The surface this minibinder covers, on a bacterial cupin type-2 domain-containing protein, is a largely hydrophobic sheet face bordered by an exposed strand. The binder lays helices and a loop across the face and pairs a strand of its own with that edge. Every structure here is predicted, and every binding outcome is inferred from those predictions rather than measured.

Target sequence: MEPFIVTLEPATVKASKTSVHDGEEFIFVLEGEMEVILGNHTDVLYPGDSIYYDSNIPHRVQCHQDKMTRILAVLYTSNI

Starting binder: GLEFLEFELEDTDFFSREDLEEFLRRFEENEGSAKAAAEAVKEILERKGEYEVEIEEHPNYAILRVR

In silico complex, binder last:
Amino acid sequence: MEPFIVTLEPATVKASKTSVHDGEEFIFVLEGEMEVILGNHTDVLYPGDSIYYDSNIPHRVQCHQDKMTRILAVLYTSNI
Amino acid sequence: GLEFLEFELEDTDFFSREDLEEFLRRFEENEGSAKAAAEAVKEILERKGEYEVEIEEHPNYAILRVR
């Protein structure tokens, strides 16, 4: 289990990429608003919301509406 | 997945440093899943008495929403 506090920055030249890997992810939104894309579903999480999913699903997270976003992320990996 | 940056344990609007330390300790000792992480967060938030956390289940993921 690997915990992180991560800042997602809006409006950068850096594009987020869809990921697929073994393991699981838990994400809690601390500040800002996070857009999550899971397969063909999109949802928005607000401060205090969280999400968990199997990382084998194609997934991507990014800021919503150009808001700098801080999250607590916990990655559980079995293959690294 | 996520890009990570350096982090610092400090109080947030939702968690004190002590809450974050409890959360991390639970996972080091005997929890190994994202669902368990979500359940721990729900317990910590609801214990404060200011939050209600509802779980919104989907076939491949679950969202916890704070009311």
């Amino acid at each position: 289990m690997e915990p992180f506090i991560v800042t997602l920055e809006p409006a950068t030249v850096k594009a987020s990429k869809t990921s697929v890997h073994d393991g699981e992810e838990f994400i809690f939104v601390l500040e800002g608003e996070m857009e999550v894309i899971l397969g063909n579903h999109t949802d928005v999480l607000y401060p205090g919301d969280s999400i968990y999913y199997d990382s084998n699903i194609p997934h991507r997270v990014q800021c919503h509406q150009d808001k700098m976003t801080r999250i607590l992320a916990v990655l559980y990996t079995s293959n690294i | 997945g996520l890009e990570f940056l350096e982090f610092e344990l400090e109080d947030t609007d939702f968690f004190s440093r002590e809450d974050l330390e409890e959360f991390l300790r639970r996972f080091e000792e005997n929890e190994g899943s994202a669902k368990a992480a979500a359940e721990a967060v729900k317990e910590i938030l609801e214990r404060k008495g200011e939050y209600e956390v509802e779980i919104e289940e989907h076939p491949n993921y679950a969202i916890l929403r704070v009311r």

What does p.Gly1Ala + p.Phe4Met + p.Ala38Phe do to the starting binder?

The combination is predicted to be harmless but brings no gain, so it is not kept. In the binder's third helix, Phe38 retains alanine's contacts with target Phe26 and Tyr52 and adds Ile51, while binder Phe23 loses target Phe26. The ring may simply redistribute the packing. In the first helix, Met4 gives up target Phe4 and only grazes Pro3, and Ala1 just reaches target Glu2.

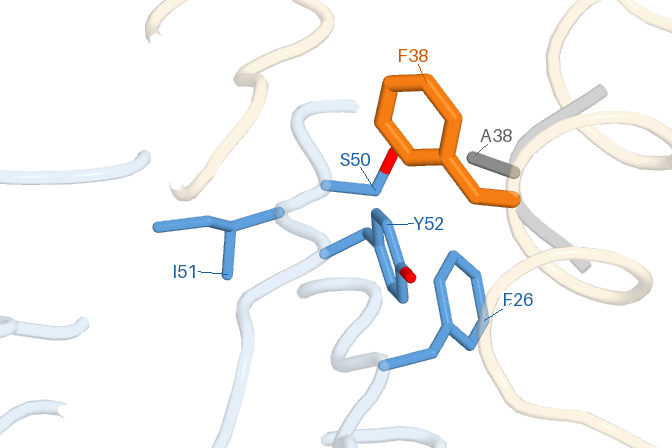
Replacement p.Ala38Phe, with the old side chain gray, the new one orange, and target Phe26, Ser50, Ile51 and Tyr52 blue. Each close-up shows one of several predicted models, with close polar atoms joined by dashes; the discussion ignores those that don't recur across predictions.

How does p.Thr12Tyr + p.Glu31Ala fare?

It is about level with the starting design, which stays. Both positions lie in binder loops. Threonine touches target Leu30, whereas the longer Tyr12 also reaches target Glu31 and hydrogen-bonds to it. Binder Ala31 makes only a glancing new contact with target Tyr76. An added hydrogen bond does not guarantee a better design.

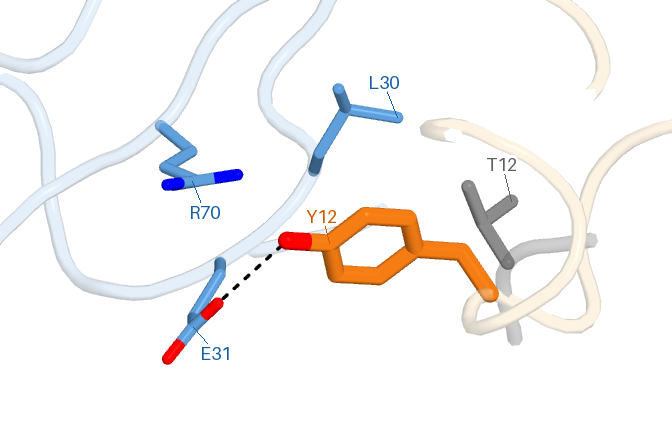
Replacement p.Thr12Tyr beside target Leu30, Glu31 and Arg70.

What comes of p.Leu2Glu + p.Phe4Tyr + p.Glu6His in the first helix?

Predicted binding is essentially unchanged, and the candidate is set aside. Binder position 4 loses its contact with target Phe4, position 2 loses a faint one with target Val61, and position 6 has no stable partner either way. These contacts appear to contribute little.

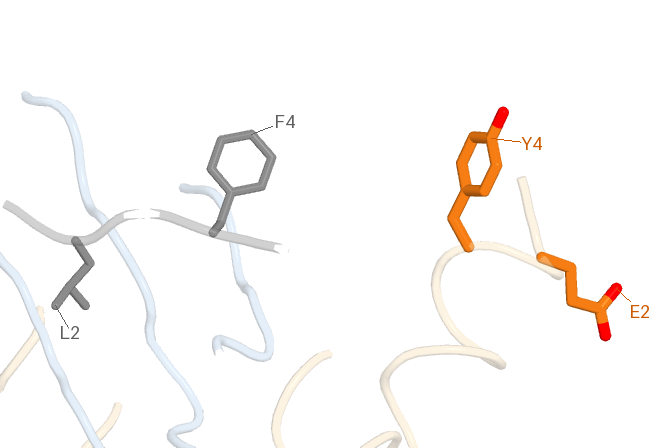
Replacements p.Phe4Tyr and p.Leu2Glu, with the old binder overlaid on the new pose.

And p.Glu56Leu + p.Ala62Leu, in the binder's strands?

This pair is expected to reduce affinity greatly and is dropped. Originally, binder Glu56 lies near the like-charged target Asp43, while Ala62 rests against target Tyr52 and shares a backbone hydrogen bond with it. The candidate cannot be placed reliably on the target, so contacts cannot explain the result. Leucine might crowd the paired strands, but that is conjecture.

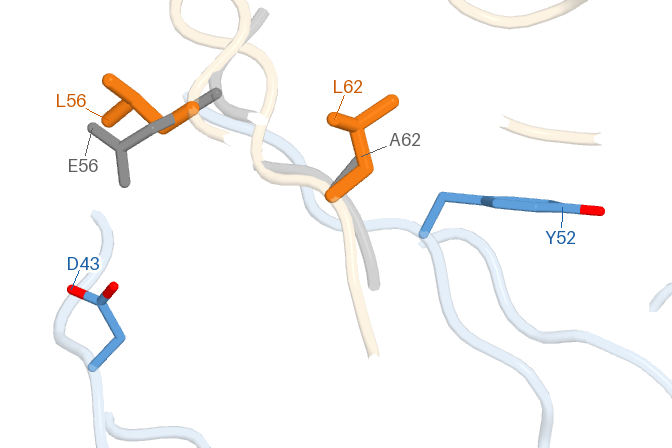
Replacements p.Ala62Leu and p.Glu56Leu with target Asp43 and Tyr52.

What happens with p.Thr12Tyr + p.Phe15Leu?

The modelled interaction gets stronger, making this the best design so far. Binder Tyr12 extends the loop's reach from target Leu30 to Glu31 and Arg70. Leu15 keeps the contact with target Phe28, although neighboring binder Phe14 loses it. Since tyrosine brings no gain in its earlier pairing, the benefit may lie in the smaller leucine or in the two together. Both are carried forward.

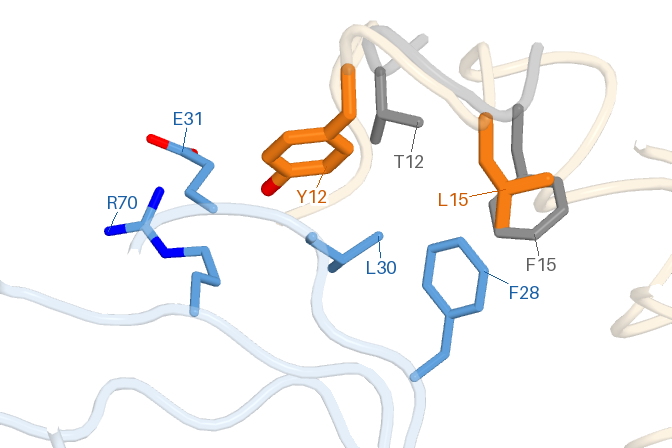
Replacements p.Thr12Tyr and p.Phe15Leu near target Phe28, Leu30, Glu31 and Arg70.

How does p.Asn60Ile + p.Val66Arg compare with that design?

It is far inferior by the score and is discarded. In a binder loop, Ile60 adds target Leu38 and His41 to the existing Ile57 contact. On the pairing strand, Arg66 preserves valine's contact with target Gly48 and its backbone hydrogen bond to Asp49. Elsewhere, binder Tyr12 loses target Arg70 and binder Phe23 loses target Val74, but the contacts hardly account for so large a fall.

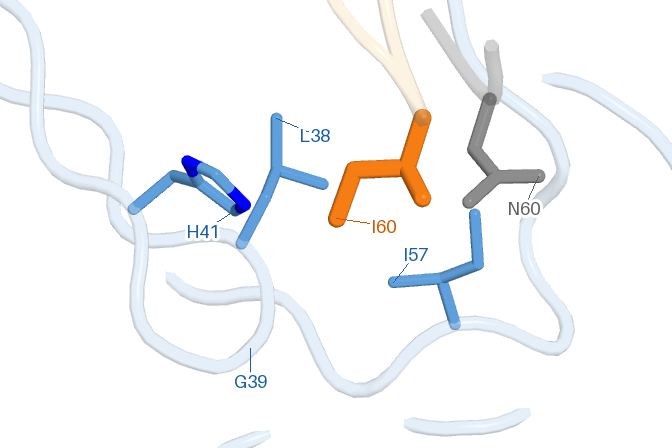
Replacement p.Asn60Ile among target Leu38, Gly39, His41 and Ile57.

What is the effect of p.Glu10Asp + p.Tyr12Asn + p.Ala38Val?

The set is predicted to be harmful and is not adopted. Both shortened loop residues lose touch with target Arg70, and Asn12 holds only target Leu30. Binder Val38 loses target Phe26 and merely brushes Tyr52. Because phenylalanine is tolerated at 38, size alone is an unlikely cause; valine's branching, awkward in a helix, or the loop's shorter reach could matter.

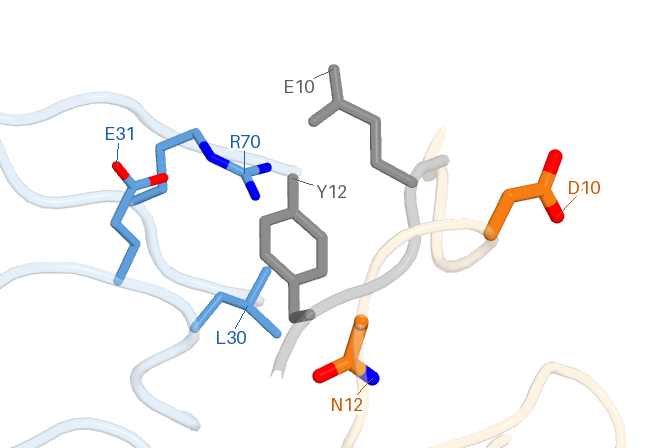
Replacements p.Tyr12Asn and p.Glu10Asp with target Leu30, Glu31 and Arg70.

Where does p.Leu24Ser + p.Lys35Pro leave the design?

Expected affinity stays about the same, and neither replacement is kept. Ser24, in the second helix, loses leucine's contact with target Pro3, but binder Phe23 and Phe27 pick that residue up, perhaps compensating. Pro35 touches target Tyr52 as lysine does, and is probably tolerated because it sits near the start of the third helix.

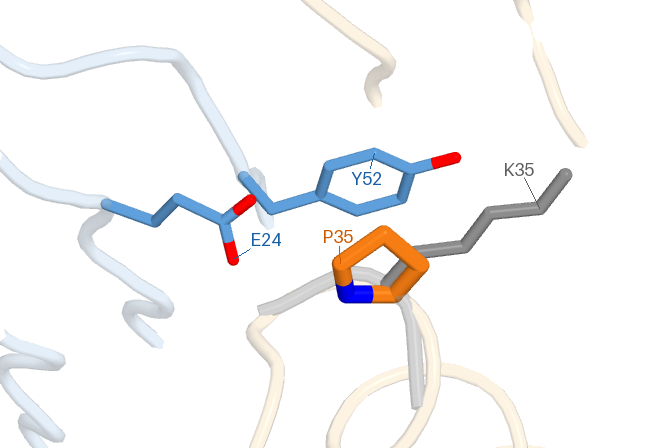
Replacement p.Lys35Pro beside target Glu24 and Tyr52.

What about p.Phe27Met + p.Val66Asp?

The modelled interaction gets weaker, so the best design so far stands. Binder Met27, in the second helix, still meets target Met1. Asp66 keeps the backbone hydrogen bond to target Asp49 but loses valine's packing against Gly48. Placing a carboxylate near that acidic target residue is a plausible cost, though the two replacements are not separated.

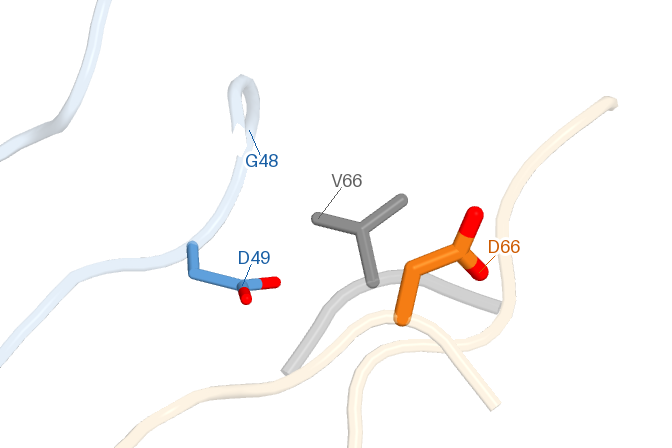
Replacement p.Val66Asp next to target Gly48 and Asp49.

How does the binder respond to p.Phe14Ser + p.Ala38Asp?

A large reduction in affinity is expected, and the pair is rejected. Binder Ser14 keeps target Pro47, exchanges Gly48 for Phe28, and hydrogen-bonds to the backbone of target Val29 and Leu30. Asp38 stays against target Phe26 and Tyr52 and adds a hydrogen bond to Ser50. The new bonds probably cannot repay removing an aromatic ring and burying a charge in a hydrophobic patch.

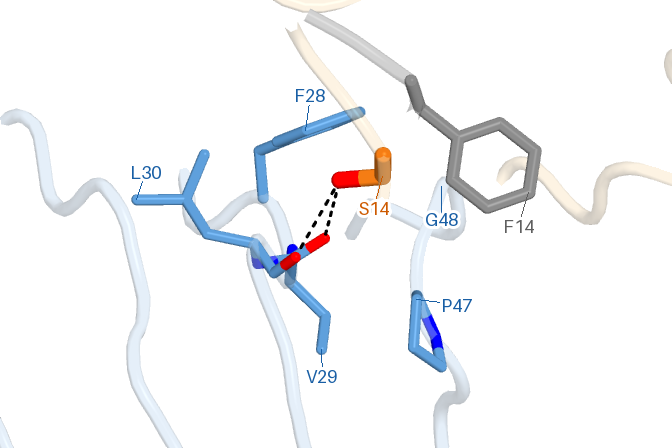
Replacement p.Phe14Ser with target Phe28, Val29, Leu30, Pro47 and Gly48.

What follows from p.Phe23Leu + p.Leu64Met?

By the score it is roughly a tie, so nothing is carried forward. Binder Leu23 loses the second helix's ring contacts with target Phe26, Leu72 and Val74. Met64 lets go of target Tyr52 but preserves the backbone pairing with Ser50. A new salt bridge from binder Arg65 to target Asp49 may offset these losses.

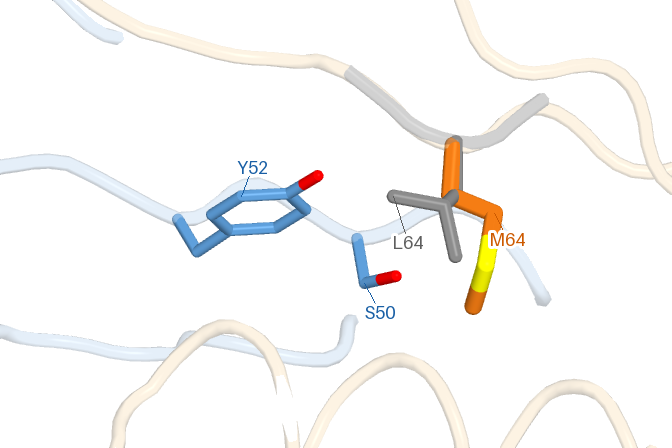
Replacement p.Leu64Met alongside target Ser50 and Tyr52.

What does p.Leu64Pro + p.Arg65Lys do on the pairing strand?

It weakens the modelled interaction and is left behind. Locally little changes: Pro64 retains target Tyr52 and a backbone hydrogen bond with Ser50, and Lys65 retains the salt bridge to target Asp43. Farther away, binder Phe23 loses target Leu72 and Val74, and binder Ala34 loses target Glu24. Proline, rigid and lacking an amide hydrogen, may strain the strand.

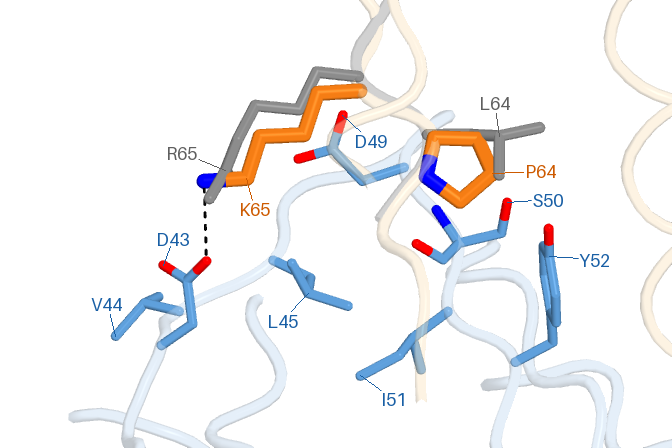
Replacements p.Leu64Pro and p.Arg65Lys with target Asp43, Asp49, Ser50 and Tyr52.

How does p.Phe23His + p.Ala62Arg + p.Ile63Leu turn out?

Inferior by the score, this candidate is not retained. The more polar His23 keeps target Phe26 but loses Leu72 and Val74. Arg62 maintains alanine's packing and backbone bond with target Tyr52, while Leu63 holds target Asp43 and Leu45 but loses Ile51. Lost packing at binder position 23 is tolerated in the Leu23 candidate, so histidine's polarity or the strand changes may matter more.

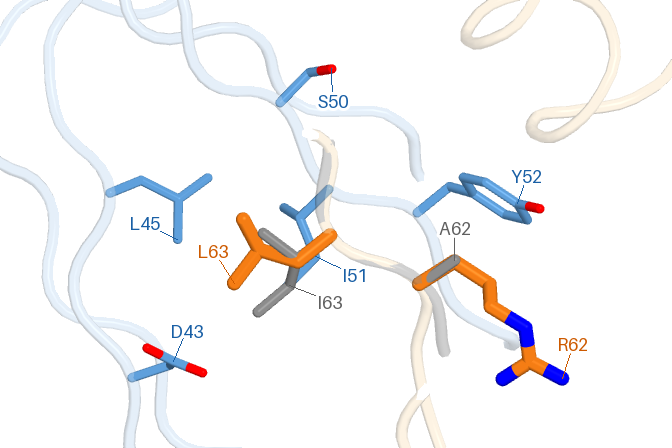
Replacements p.Ile63Leu and p.Ala62Arg near target Asp43, Leu45, Ile51 and Tyr52.

And p.Ala37Trp + p.Val41Arg, in the third helix?

Together they are predicted to be harmful, and neither stays. Trp37 spreads from target Phe26 onto Ser50, Ile51 and Tyr52. Arg41 keeps target Phe28, loses Phe26 and hydrogen-bonds to the Gly48 backbone. The binder shifts on the target, suggesting that this closely packed helix face cannot take so much bulk in its original position.

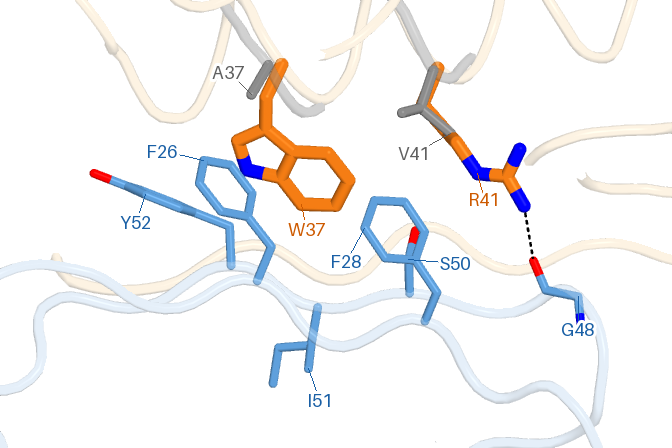
Replacements p.Ala37Trp and p.Val41Arg with target Phe26, Phe28, Gly48 and Tyr52, the old binder overlaid on the new pose.

What results from p.Phe27Leu + p.Val41Ile + p.Arg67Gln?

The trio is expected to enhance affinity and becomes the best design so far. Binder Leu27 keeps target Met1 and takes over target Val74 from binder Phe23. Ile41 meets target Phe26 and Phe28 as valine does, and its extra carbon may fill the space better. Binder position 67 has no lasting contact before or after. No single replacement can be credited.

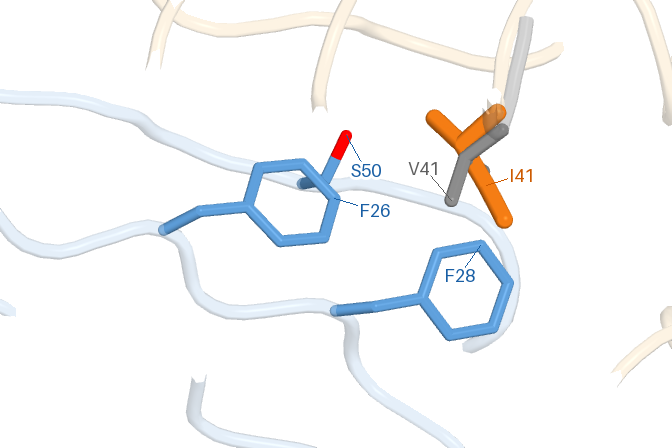
Replacement p.Val41Ile with target Phe26, Phe28 and Ser50.

How does p.Phe14Leu + p.Ala34Leu fare on that background?

The modelled interaction becomes weaker, and the pair is dropped. Binder Leu14 retains target Pro47 but not Gly48. At the start of the third helix, Leu34 loses alanine's backbone hydrogen bond to target Glu24 and its contact with Tyr52. Binder Ser33 also loses its backbone bond to target Tyr76, as though the larger residue pushes the helix tip away.

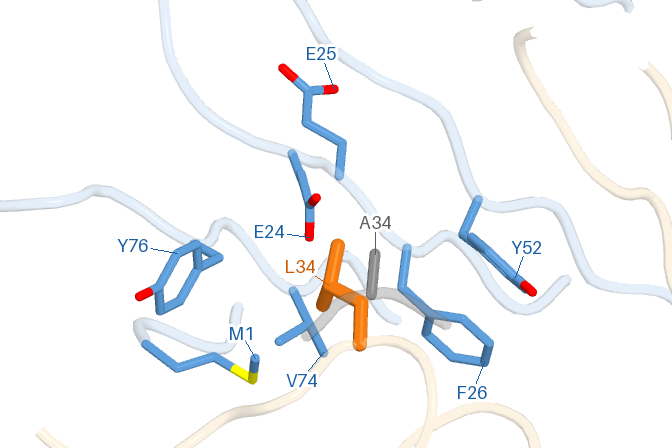
Replacement p.Ala34Leu among target Glu24, Glu25, Phe26, Tyr52 and Tyr76.

What does p.Leu20Ile + p.Leu24His bring to the second helix?

It is predicted to be harmless, with no advantage, and is not kept. Like leucine, Ile20 only skims target Leu30 and Leu72, and His24 still meets target Pro3. Binder Leu27 trades target Met1 for Pro3, so the packing in this region seems adaptable.

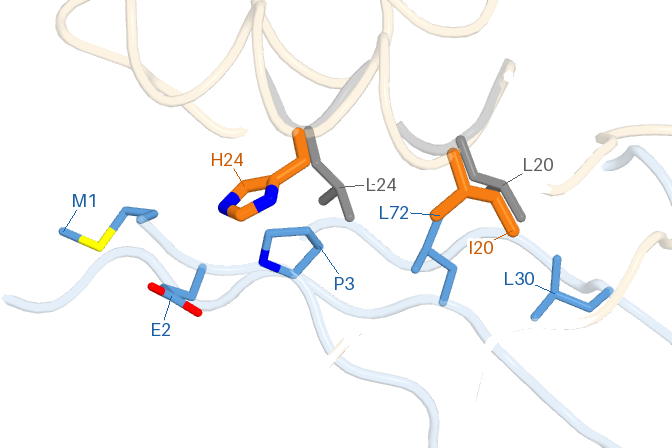
Replacements p.Leu24His and p.Leu20Ile near target Met1, Pro3, Leu30 and Leu72.

The best design overall carries p.Thr12Tyr + p.Phe15Leu + p.Phe27Leu + p.Val41Ile + p.Arg67Gln and is far superior to the start by the score, with a confidently predicted interface.

Final binder: GLEFLEFELEDYDFLSREDLEEFLRRLEENEGSAKAAAEAIKEILERKGEYEVEIEEHPNYAILRVQ

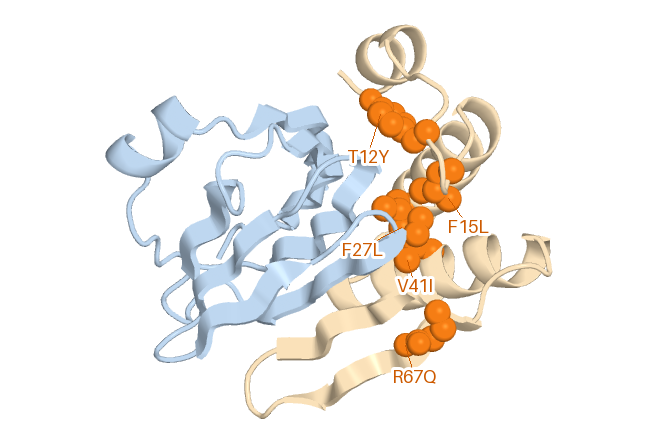
The final complex, with the target pale blue, the binder pale orange and side chains that differ from the start as orange spheres.

What does this target want from a binder?

The predictions favor close hydrophobic packing over target Phe26, Phe28 and Tyr52, supplied by small binder alanines at 34, 37 and 38 and isoleucine at 41. Phenylalanine is also tolerated at 38. Alongside, they favor a regular strand, with binder Ala62 and Leu64 pairing to the backbone of target Tyr52 and Ser50. Nonpolar binder Ile63 and Val66 pack along this edge, and Arg65 offers a positive charge to target Asp43.

In the binder loop, the favored combination is Tyr12 over target Leu30, Glu31 and Arg70, aromatic Phe14 on target Pro47 and Gly48, and Leu15 on target Phe28. Binder Leu27 covers target Met1 and Val74, while the tested first-helix positions and binder positions 20, 24 and 35 appear permissive.

Because replacements come in groups, the cautions are inferences. The predictions disfavor charge at binder positions 38, 41 and 66, bulk at 34, 37 and 62, proline in the pairing strand, and loss of the ring at 14. On this surface, modest nonpolar adjustments that preserve the backbone hydrogen bonds look more promising than simply adding contacts.